A binder for this site on CutA, a bacterial divalent-cation tolerance protein, has to satisfy several kinds of chemistry at once. The target's helices present glutamates and amides, its strands carry aromatic rings beside more acidic groups, and its loops expose hydroxyls and backbone atoms. Covering a polar group costs it some of its water, so the binder must supply a partner in return while also fitting the shape of the surface.

The target sequence is: MEPVVLVLTTTGSEEQGINIAETLVERGQAACVNIVKKVRSIYRWKGEIWDDEEFLLVIKTRETCFAKVRETIRELHSYELPEVLCVPVSQADEKVQAWIVGATGGLPRKSESAAE

The starting design is a helical minibinder of 93 residues: NRELEKNRKKIKRLARTAFFLQFKELLGPGAERRILKELDEFGGKQFVKAFDEIMAGYDRILSEEESERVIAEIVERAMAKLKAKYAEILAQQ

Predicted structure:
């Protein structure tokens, strides 16, 4: 069965996060996007420490979709170079993995379907 | 009622995408990160407000032509507020 990943990015507003999430799902580039509200981002930028409220997107998709997901995020995100991180999923429930693969246009493993 | 909600969600989704594409065009490359964060937060609020205000005048499913006009009106109203805010911020530099 094709590998699945979590893709992580942050947005400066909930509405920007919703825009990206809806577009990814509509395009079949993600099975699901969770939006974690009001994450606190502490970082150094231009010699100062910043403390901002942001929104974390947790994007569930196939590994081979990462390039398309990144392209869509870059297209829509207000930042020119948004942070986009890919986290491999080492293990997943087989039915959940099959759902993610199916929702993004991949093919689940046939041996599991035949076991029924 | 279910069909009305589907129609409104579709209009909101299409308007949101159009708004944020214009938002990105407005800022262009190289806008300062603090300004981007502030405008993103403000713009998101203005989009929701414009959507709510305009859609309050409708209690029926909109045709495709009507939907396109309403989407353009929502985006125009939200963008006008965003542009005014951006100009204010730049004047304070």
């Amino acid at each position: 069965m094709e590998p699945v990943v979590l893709v992580l990015t942050t947005t400066g507003s909930e509405e920007q996060g919703i825009n990206i999430a809806e577009t990814l799902v509509e395009r079949g580039q993600a099975a699901c996007v969770n939006i974690v509200k009001k994450v606190r981002s502490i970082y150094r930028w231009k010699g100062e420490i910043w403390d901002d409220e942001e929104f974390l997107l947790v994007i569930k998709t196939r590994e081979t979709c990462f390039a398309k997901v990144r392209e869509t995020i870059r297209e829509l995100h207000s930042y020119e170079l948004p942070e986009v991180l890919c986290v491999p999923v080492s293990q997943a429930d087989e039915k959940v993995q099959a759902w993610i693969v199916g929702a993004t246009g991949g093919l689940p493993r046939k041996s599991e379907s035949a076991a029924e | 009622n279910r069909e009305l909600e589907k129609n409104r969600k579709k209009i909101k989704r299409l308007a949101r995408t159009a708004f944020f594409l214009q938002f990105k065009e407005l800022l262009g490359p190289g806008a300062e990160r603090r300004i981007l964060k502030e405008l993103d937060e403000f713009g998101g609020k203005q989009f929701v407000k414009a959507f709510d205000e305009i859609m309050a005048g409708y209690d029926r499913i909109l045709s495709e032509e009507e939907s396109e006009r309403v989407i353009a009106e929502i985006v125009e109203r939200a963008m006008a507020k965003l542009k005014a805010k951006y100009a204010e911020i730049l004047a304070q530099q």

All structures and binding effects here are computed rather than measured, and may be mistaken. Each trial edits the parent, the best binder so far, and its edits are carried forward only if they improve on it.

Trial 1 changes aspartate 40 to tyrosine in the binder's second helix, and the modelled interface deteriorates. The aspartate hydrogen-bonds to target Ser13 and the backbone of target Gly12, whereas the tyrosine only rests against target Gln16 and Ser78. Binder Gly30 also loses its backbone hydrogen bond to target Glu80, suggesting that the bulky ring disturbs the fit beyond its own position.

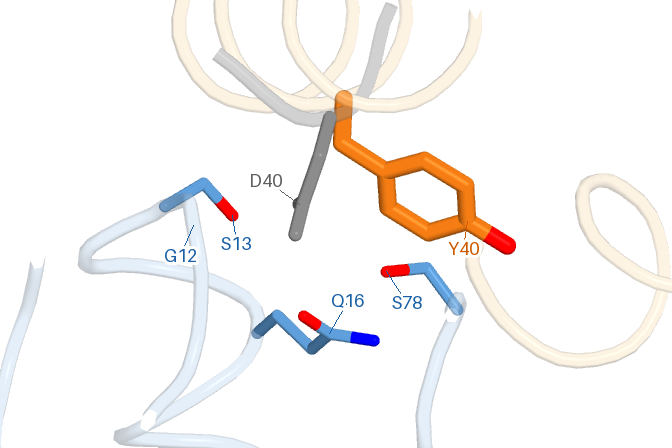
Aspartate 40 to tyrosine, with the old side chain in gray, the new one in orange, and target Gly12, Ser13, Gln16 and Ser78 in blue. The close-ups each come from a single predicted structure, whose polar contacts are dashed; the description keeps to bonds found in a majority of the models.

Trial 2, lysine 9 to arginine in the first helix, leaves predicted stability about the same. Both side chains are positive, and neither keeps a contact with the target.

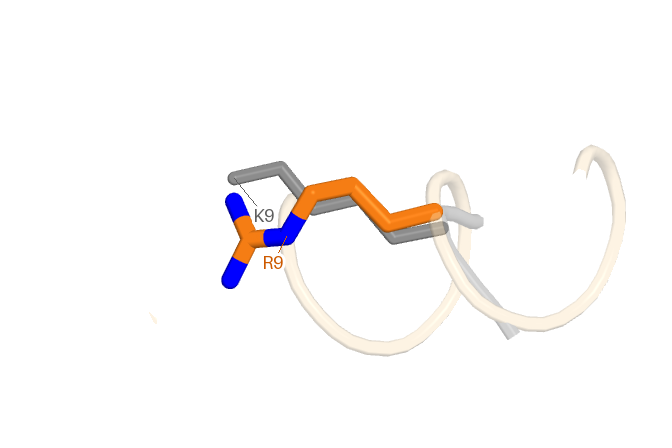
Lysine 9 to arginine, with no target residue near enough to draw.

Trial 3 combines threonine 17 to glutamine, leucine 36 to tyrosine and glycine 44 to asparagine, and is predicted to destabilize the complex greatly. In the parent, Thr17 on the first helix hydrogen-bonds to target Asn19, while on the second helix Leu36 lies against target Tyr79 and Gly44 grazes target Glu15. Every replacement is larger, so crowding is plausible, but the variant cannot be placed reliably and no single edit can be blamed.

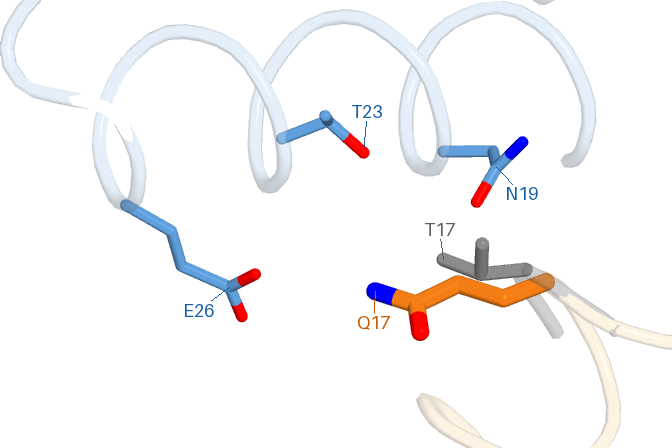
Threonine 17 to glutamine, beside target Asn19, Thr23 and Glu26.

In trial 4, phenylalanine 20 to histidine, the modelled interface deteriorates sharply. The phenyl ring extends from the first helix across target Glu15, Gln16 and Asn19, a reminder that polar residues also offer surface for packing. With histidine, the binder's position becomes uncertain. The smaller, more polar ring probably covers this patch less well and costs more to remove from water.

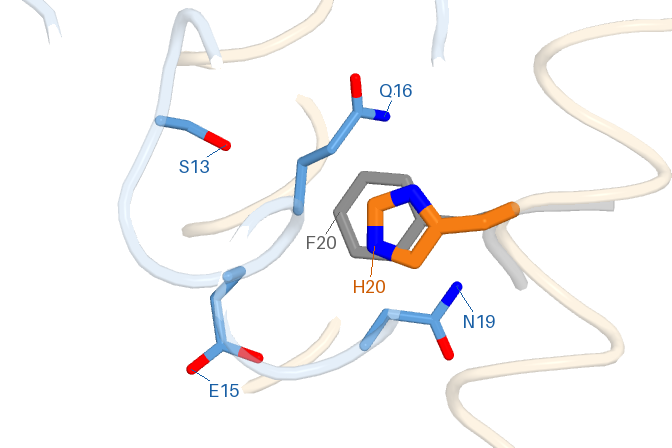
Phenylalanine 20 to histidine, with target Ser13, Glu15, Gln16 and Asn19.

Trial 5 pairs threonine 17 to arginine with arginine 34 to proline, and the modelled interface improves. Binder Arg17 gives up threonine's side-chain hydrogen bond to target Asn19 but reaches target Glu26 for a salt bridge. Near the start of the second helix, where proline is more easily tolerated, binder Pro34 meets target Trp45 as well as the target Trp50 that arginine touched. Salt bridges also appear from binder Glu32 to target Lys46 and from binder Arg33 to target Glu54. Either edit could account for the gain, and both enter the parent.

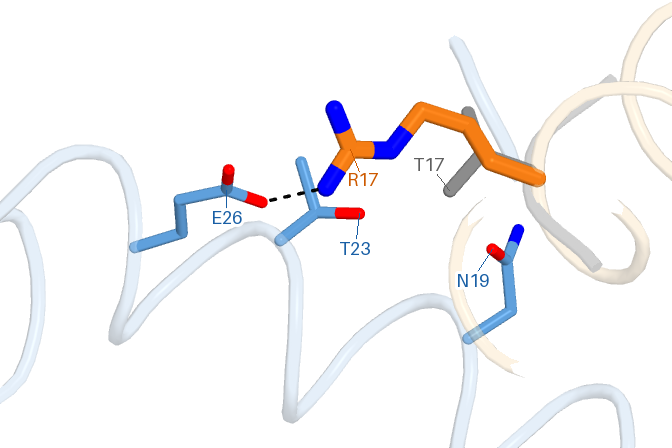
Threonine 17 to arginine, near target Asn19, Thr23 and Glu26.

Trial 6 changes proline 34 to tyrosine, leucine 36 to valine and aspartate 40 to tyrosine, a set predicted to destabilize the complex. Binder Tyr34 loses proline's hold on the target tryptophans, while Val36 touches target Ser78 as well as Tyr79. Binder Tyr40 makes a backbone hydrogen bond to target Ser13 but lacks the aspartate's side-chain bonds, and the salt bridges of binder Glu32 and Arg33 disappear. Tyrosine 40 is a suspect, given trial 1, although the effects cannot be separated here.

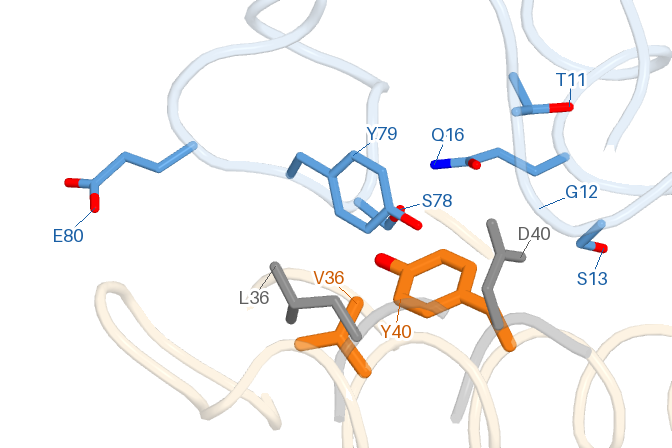
Aspartate 40 to tyrosine and leucine 36 to valine, with target Gly12, Ser13, Gln16, Ser78 and Tyr79.

Trial 7 brings together phenylalanine 23 to methionine, leucine 26 to tyrosine and glycine 57 to lysine, and is predicted to stabilize the complex. Binder Met23 touches target Ser78 more lightly than phenylalanine did, and the other edited positions have no lasting target contact before or after. Binder Lys24 gains a hydrogen bond to the backbone of target Glu75, while Asp40 loses packing against target Gly12 and Ser13. These shifts do not clearly explain the gain, though replacing a flexible glycine may steady the second helix. All three edits are kept.

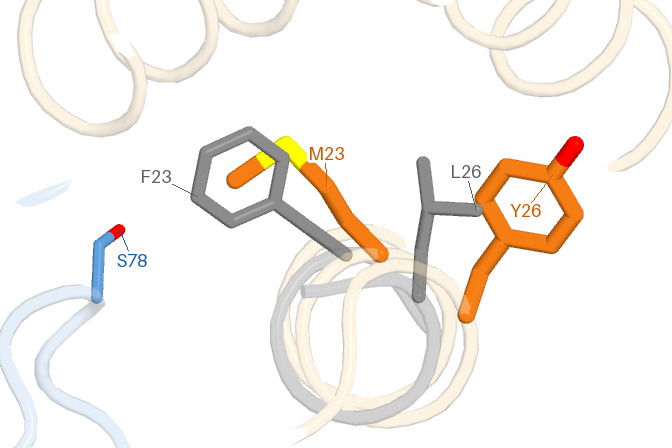
Phenylalanine 23 to methionine and leucine 26 to tyrosine, with target Ser78.

With trial 8, leucine 36 to methionine and valine 48 to aspartate, the modelled interface deteriorates. Binder Met36 keeps target Tyr79 and adds target Ser78. Farther along the second helix, Val48 lies against target Glu15, and aspartate puts a negative charge beside that carboxylate. Repulsion is a likely cause, though neither edit is tested alone.

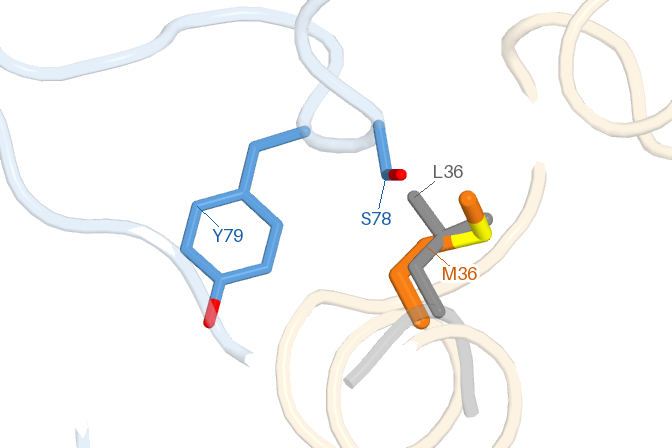
Leucine 36 to methionine, beside target Ser78 and Tyr79.

Trial 9, proline 29 to lysine with arginine 33 to alanine, is predicted to destabilize the complex. In the binder's loop, Lys29 makes fuller contact with target Glu80 than proline did. Binder Arg33 lies along target Tyr43, Trp45 and Tyr79 and pairs with target Glu54, but alanine retains only the Trp45 contact. Binder Lys37 takes over the salt bridge, so the missing aromatic packing may be the greater cost. Binder Arg17 and Phe20 also lose contacts with target Asn19.

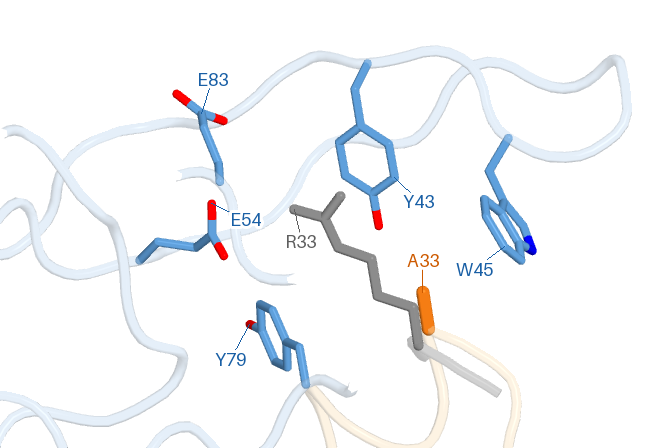
Arginine 33 to alanine, among target Tyr43, Trp45, Glu54 and Tyr79.

Trial 10 changes glutamate 41 to arginine in the second helix, and the modelled interface deteriorates. The glutamate only brushes target Gly12 and Ser13, whereas arginine hydrogen-bonds to the backbone of target Glu53. However, binder Lys37 loses its own bond to that backbone, and binder Asp40 loses its bond to target Ser78. The new contact seems to come at the expense of established ones.

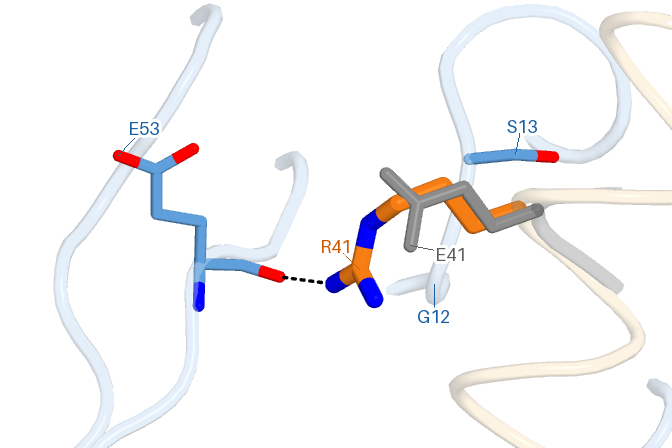
Glutamate 41 to arginine, near target Gly12, Ser13 and Glu53.

Trial 11 makes the single edit leucine 36 to valine, and the modelled interface improves. The shorter, branched side chain fits against target Ser78 while keeping leucine's contact with target Tyr79, and binder Arg17 gains a hydrogen bond to target Thr23. Valine may let the surfaces settle closer together. It joins the parent, and its benefit here suggests that the accompanying edits masked it in trial 6.

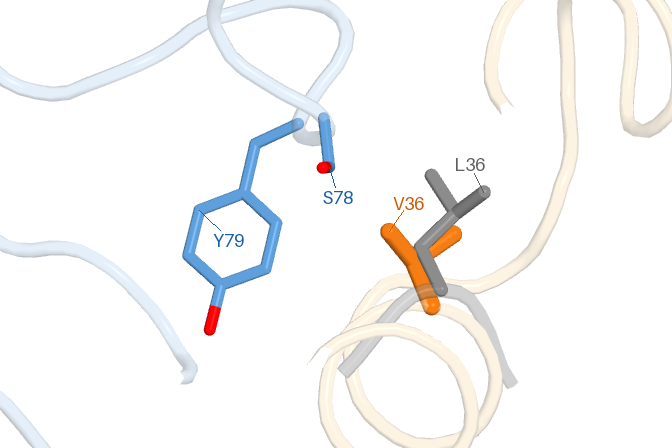
Leucine 36 to valine, beside target Ser78 and Tyr79.

In trial 12, arginine 13 to lysine, arginine 33 to isoleucine and phenylalanine 47 to histidine are together predicted to destabilize the complex. Binder Lys13 preserves packing with target Glu22 and a salt bridge to target Glu26, and His47 touches target Glu15 more than phenylalanine did. Binder Ile33 keeps target Trp45 and Tyr79 but loses Tyr43 and Glu54. Binder Lys37 again picks up target Glu54, now giving up its bonds to the target backbone at Gly12 and Glu53. The parallel with trial 9 points to the loss of Arg33 without proving it.

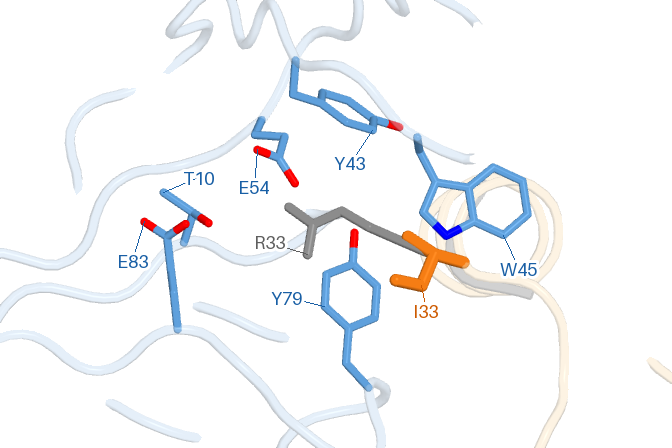
Arginine 33 to isoleucine, among target Tyr43, Trp45, Glu54 and Tyr79.

Trial 13 changes proline 34 to lysine, aspartate 40 to leucine and alanine 72 to lysine, and the modelled interface deteriorates severely. Binder Lys34 keeps target Trp50 but not Trp45, and position 72 in the third helix stays out of contact. Leucine lies against target Ser13, Gln16, Ser78 and Tyr79, yet cannot reproduce aspartate's hydrogen bond to Ser78. Binder Arg17, Gly30 and Lys37 lose hydrogen bonds too. Covering polar groups without giving them partners probably contributes.

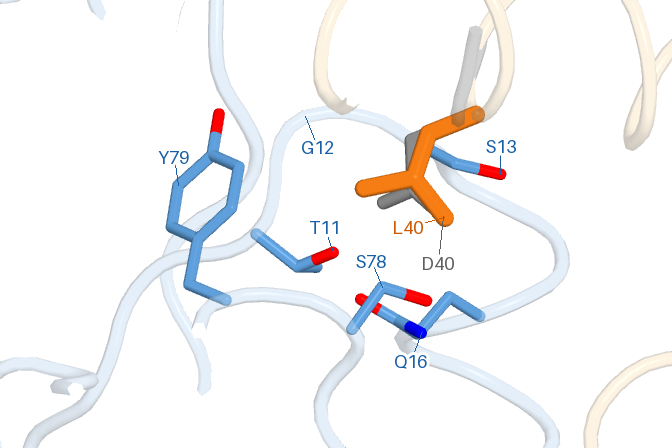
Aspartate 40 to leucine, with target Gly12, Ser13, Gln16, Ser78 and Tyr79.

Trial 14, glycine 44 to lysine, is predicted to destabilize the complex strongly. The glycine only skims target Glu15, and although lysine offers the opposite charge, no dependable bound arrangement emerges. There may be too little room for a side chain here, which would also fit the asparagine in trial 3.

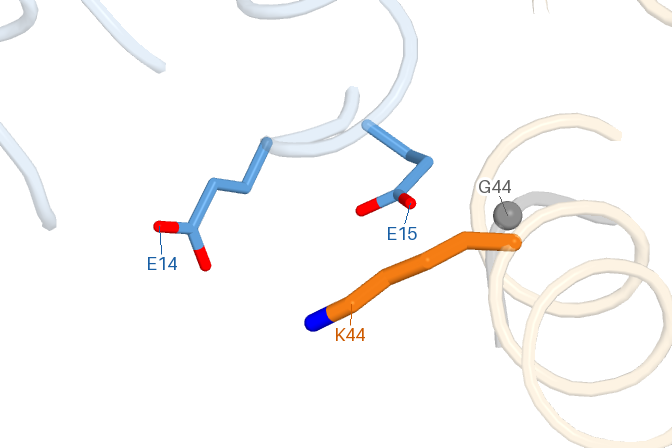
Glycine 44 to lysine, near target Glu14 and Glu15.

Trial 15 combines arginine 13 to phenylalanine, glutamate 32 to glutamine and glutamate 41 to valine, and the modelled interface holds about level. Binder Phe13 lies across target Glu22, Thr23 and Glu26 without arginine's salt bridge, and Gln32 turns the salt bridge with target Lys46 into a hydrogen bond. Binder Val41 touches target Ser13 and removes a negative charge near target Glu53. Gains and losses may cancel, and the parent stays.

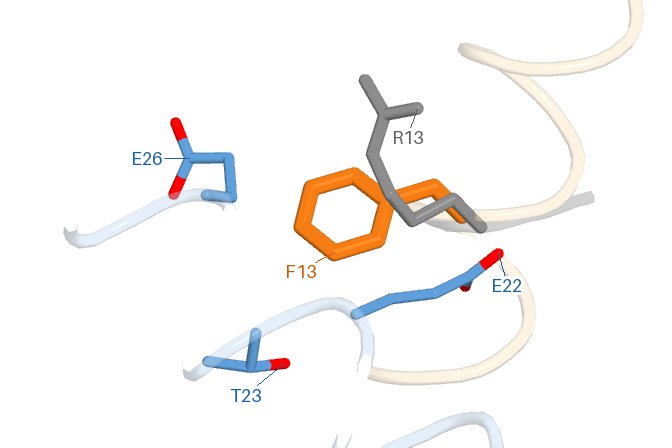
Arginine 13 to phenylalanine, beside target Glu22, Thr23 and Glu26.

In trial 16, isoleucine 11 to valine, lysine 57 to asparagine and leucine 90 to glutamate make little difference to predicted stability. These positions, one in each helix, have no persistent target contact with either side chain.

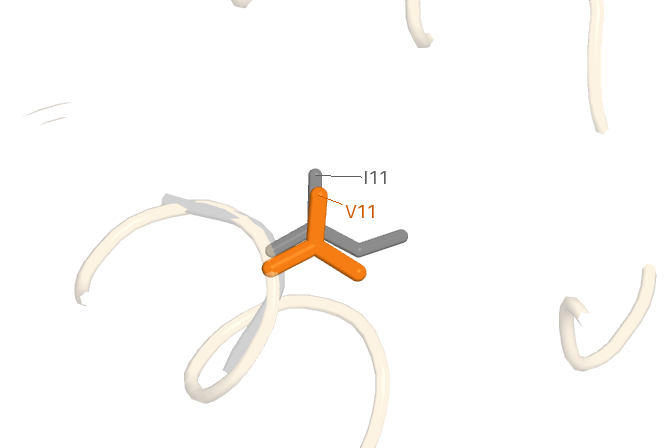
Isoleucine 11 to valine, with no target residue close enough to show.

Trial 17, isoleucine 61 to valine, leaves the modelled interface essentially unchanged. The edit trims a carbon from a loop residue that engages the target in neither form.

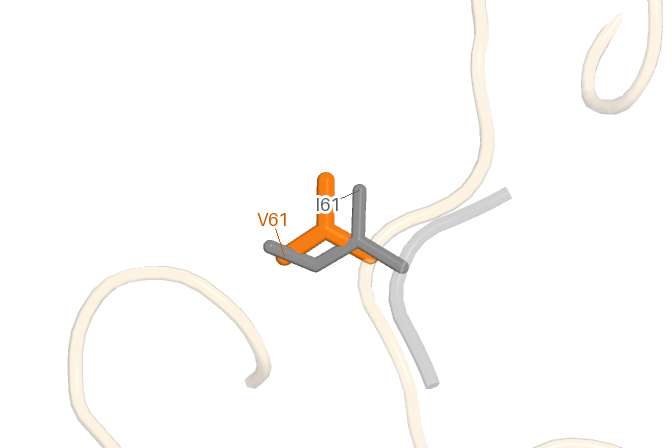
Isoleucine 61 to valine, with no target residue within drawing range.

Trial 18 changes arginine 16 to tyrosine, phenylalanine 47 to tryptophan and valine 48 to threonine, and a large destabilization is predicted. On the first helix, binder Arg16 forms salt bridges with target Glu15 and Glu22. Tyrosine still packs here and hydrogen-bonds to the backbone of target Gln16, but balances neither charge. Binder Trp47 leans more fully on target Glu15 and Thr48 hydrogen-bonds to it, while binder Phe20 leaves it and gains target Leu76, His77 and Ser78. The lost salt bridges are a plausible cause, though not an isolated one.

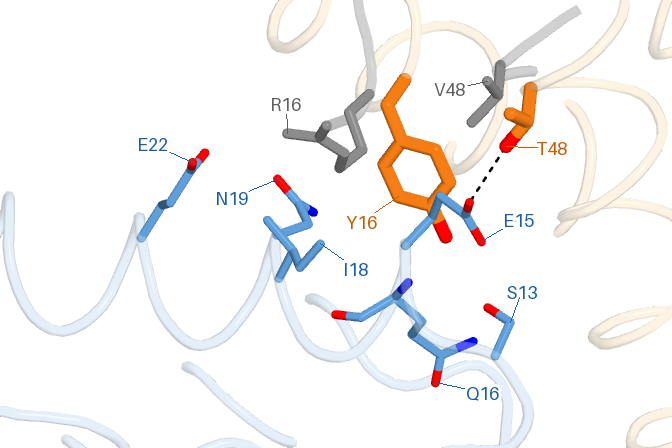
Arginine 16 to tyrosine and valine 48 to threonine, with target Glu15, Gln16, Ile18, Asn19 and Glu22.

The best design is the parent from trial 11, whose modelled interface is confidently placed and greatly improved over the start. It carries threonine 17 to arginine, phenylalanine 23 to methionine, leucine 26 to tyrosine, arginine 34 to proline, leucine 36 to valine and glycine 57 to lysine.

Its sequence is: NRELEKNRKKIKRLARRAFFLQMKEYLGPGAERPIVKELDEFGGKQFVKAFDEIMAKYDRILSEEESERVIAEIVERAMAKLKAKYAEILAQQ

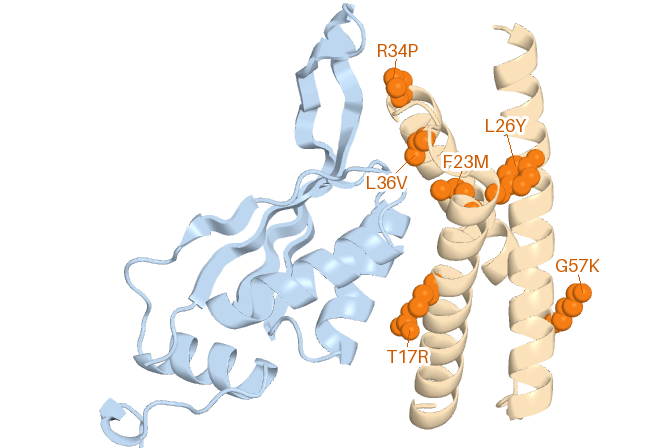
The final complex, with the target in pale blue, the binder in pale orange and side chains that differ from the start as orange spheres.

The predictions favor a first helix that answers the target's glutamates with long, positive side chains: binder Arg16 for target Glu15 and Glu22, and probably binder Arg17 for target Glu26. Binder position 13 appears more permissive. Position 20 favors a nonpolar ring over histidine, while binder Leu21 covers target Leu76 and binder Lys24 donates hydrogen bonds to the nearby target backbone.

On the binder's second helix, the favored designs place Arg33 among the target's aromatic rings and beside its Glu54, and Pro34 against its tryptophans, though both preferences rest on combined edits. Single edits support a compact valine at 36, a hydrogen-bonding aspartate at 40 and glycine at 44. The predictions argue against bulky or nonpolar replacements at 40, added bulk at 44, an arginine at 41 that competes with binder Lys37 and, less certainly, a negative charge at 48 beside target Glu15.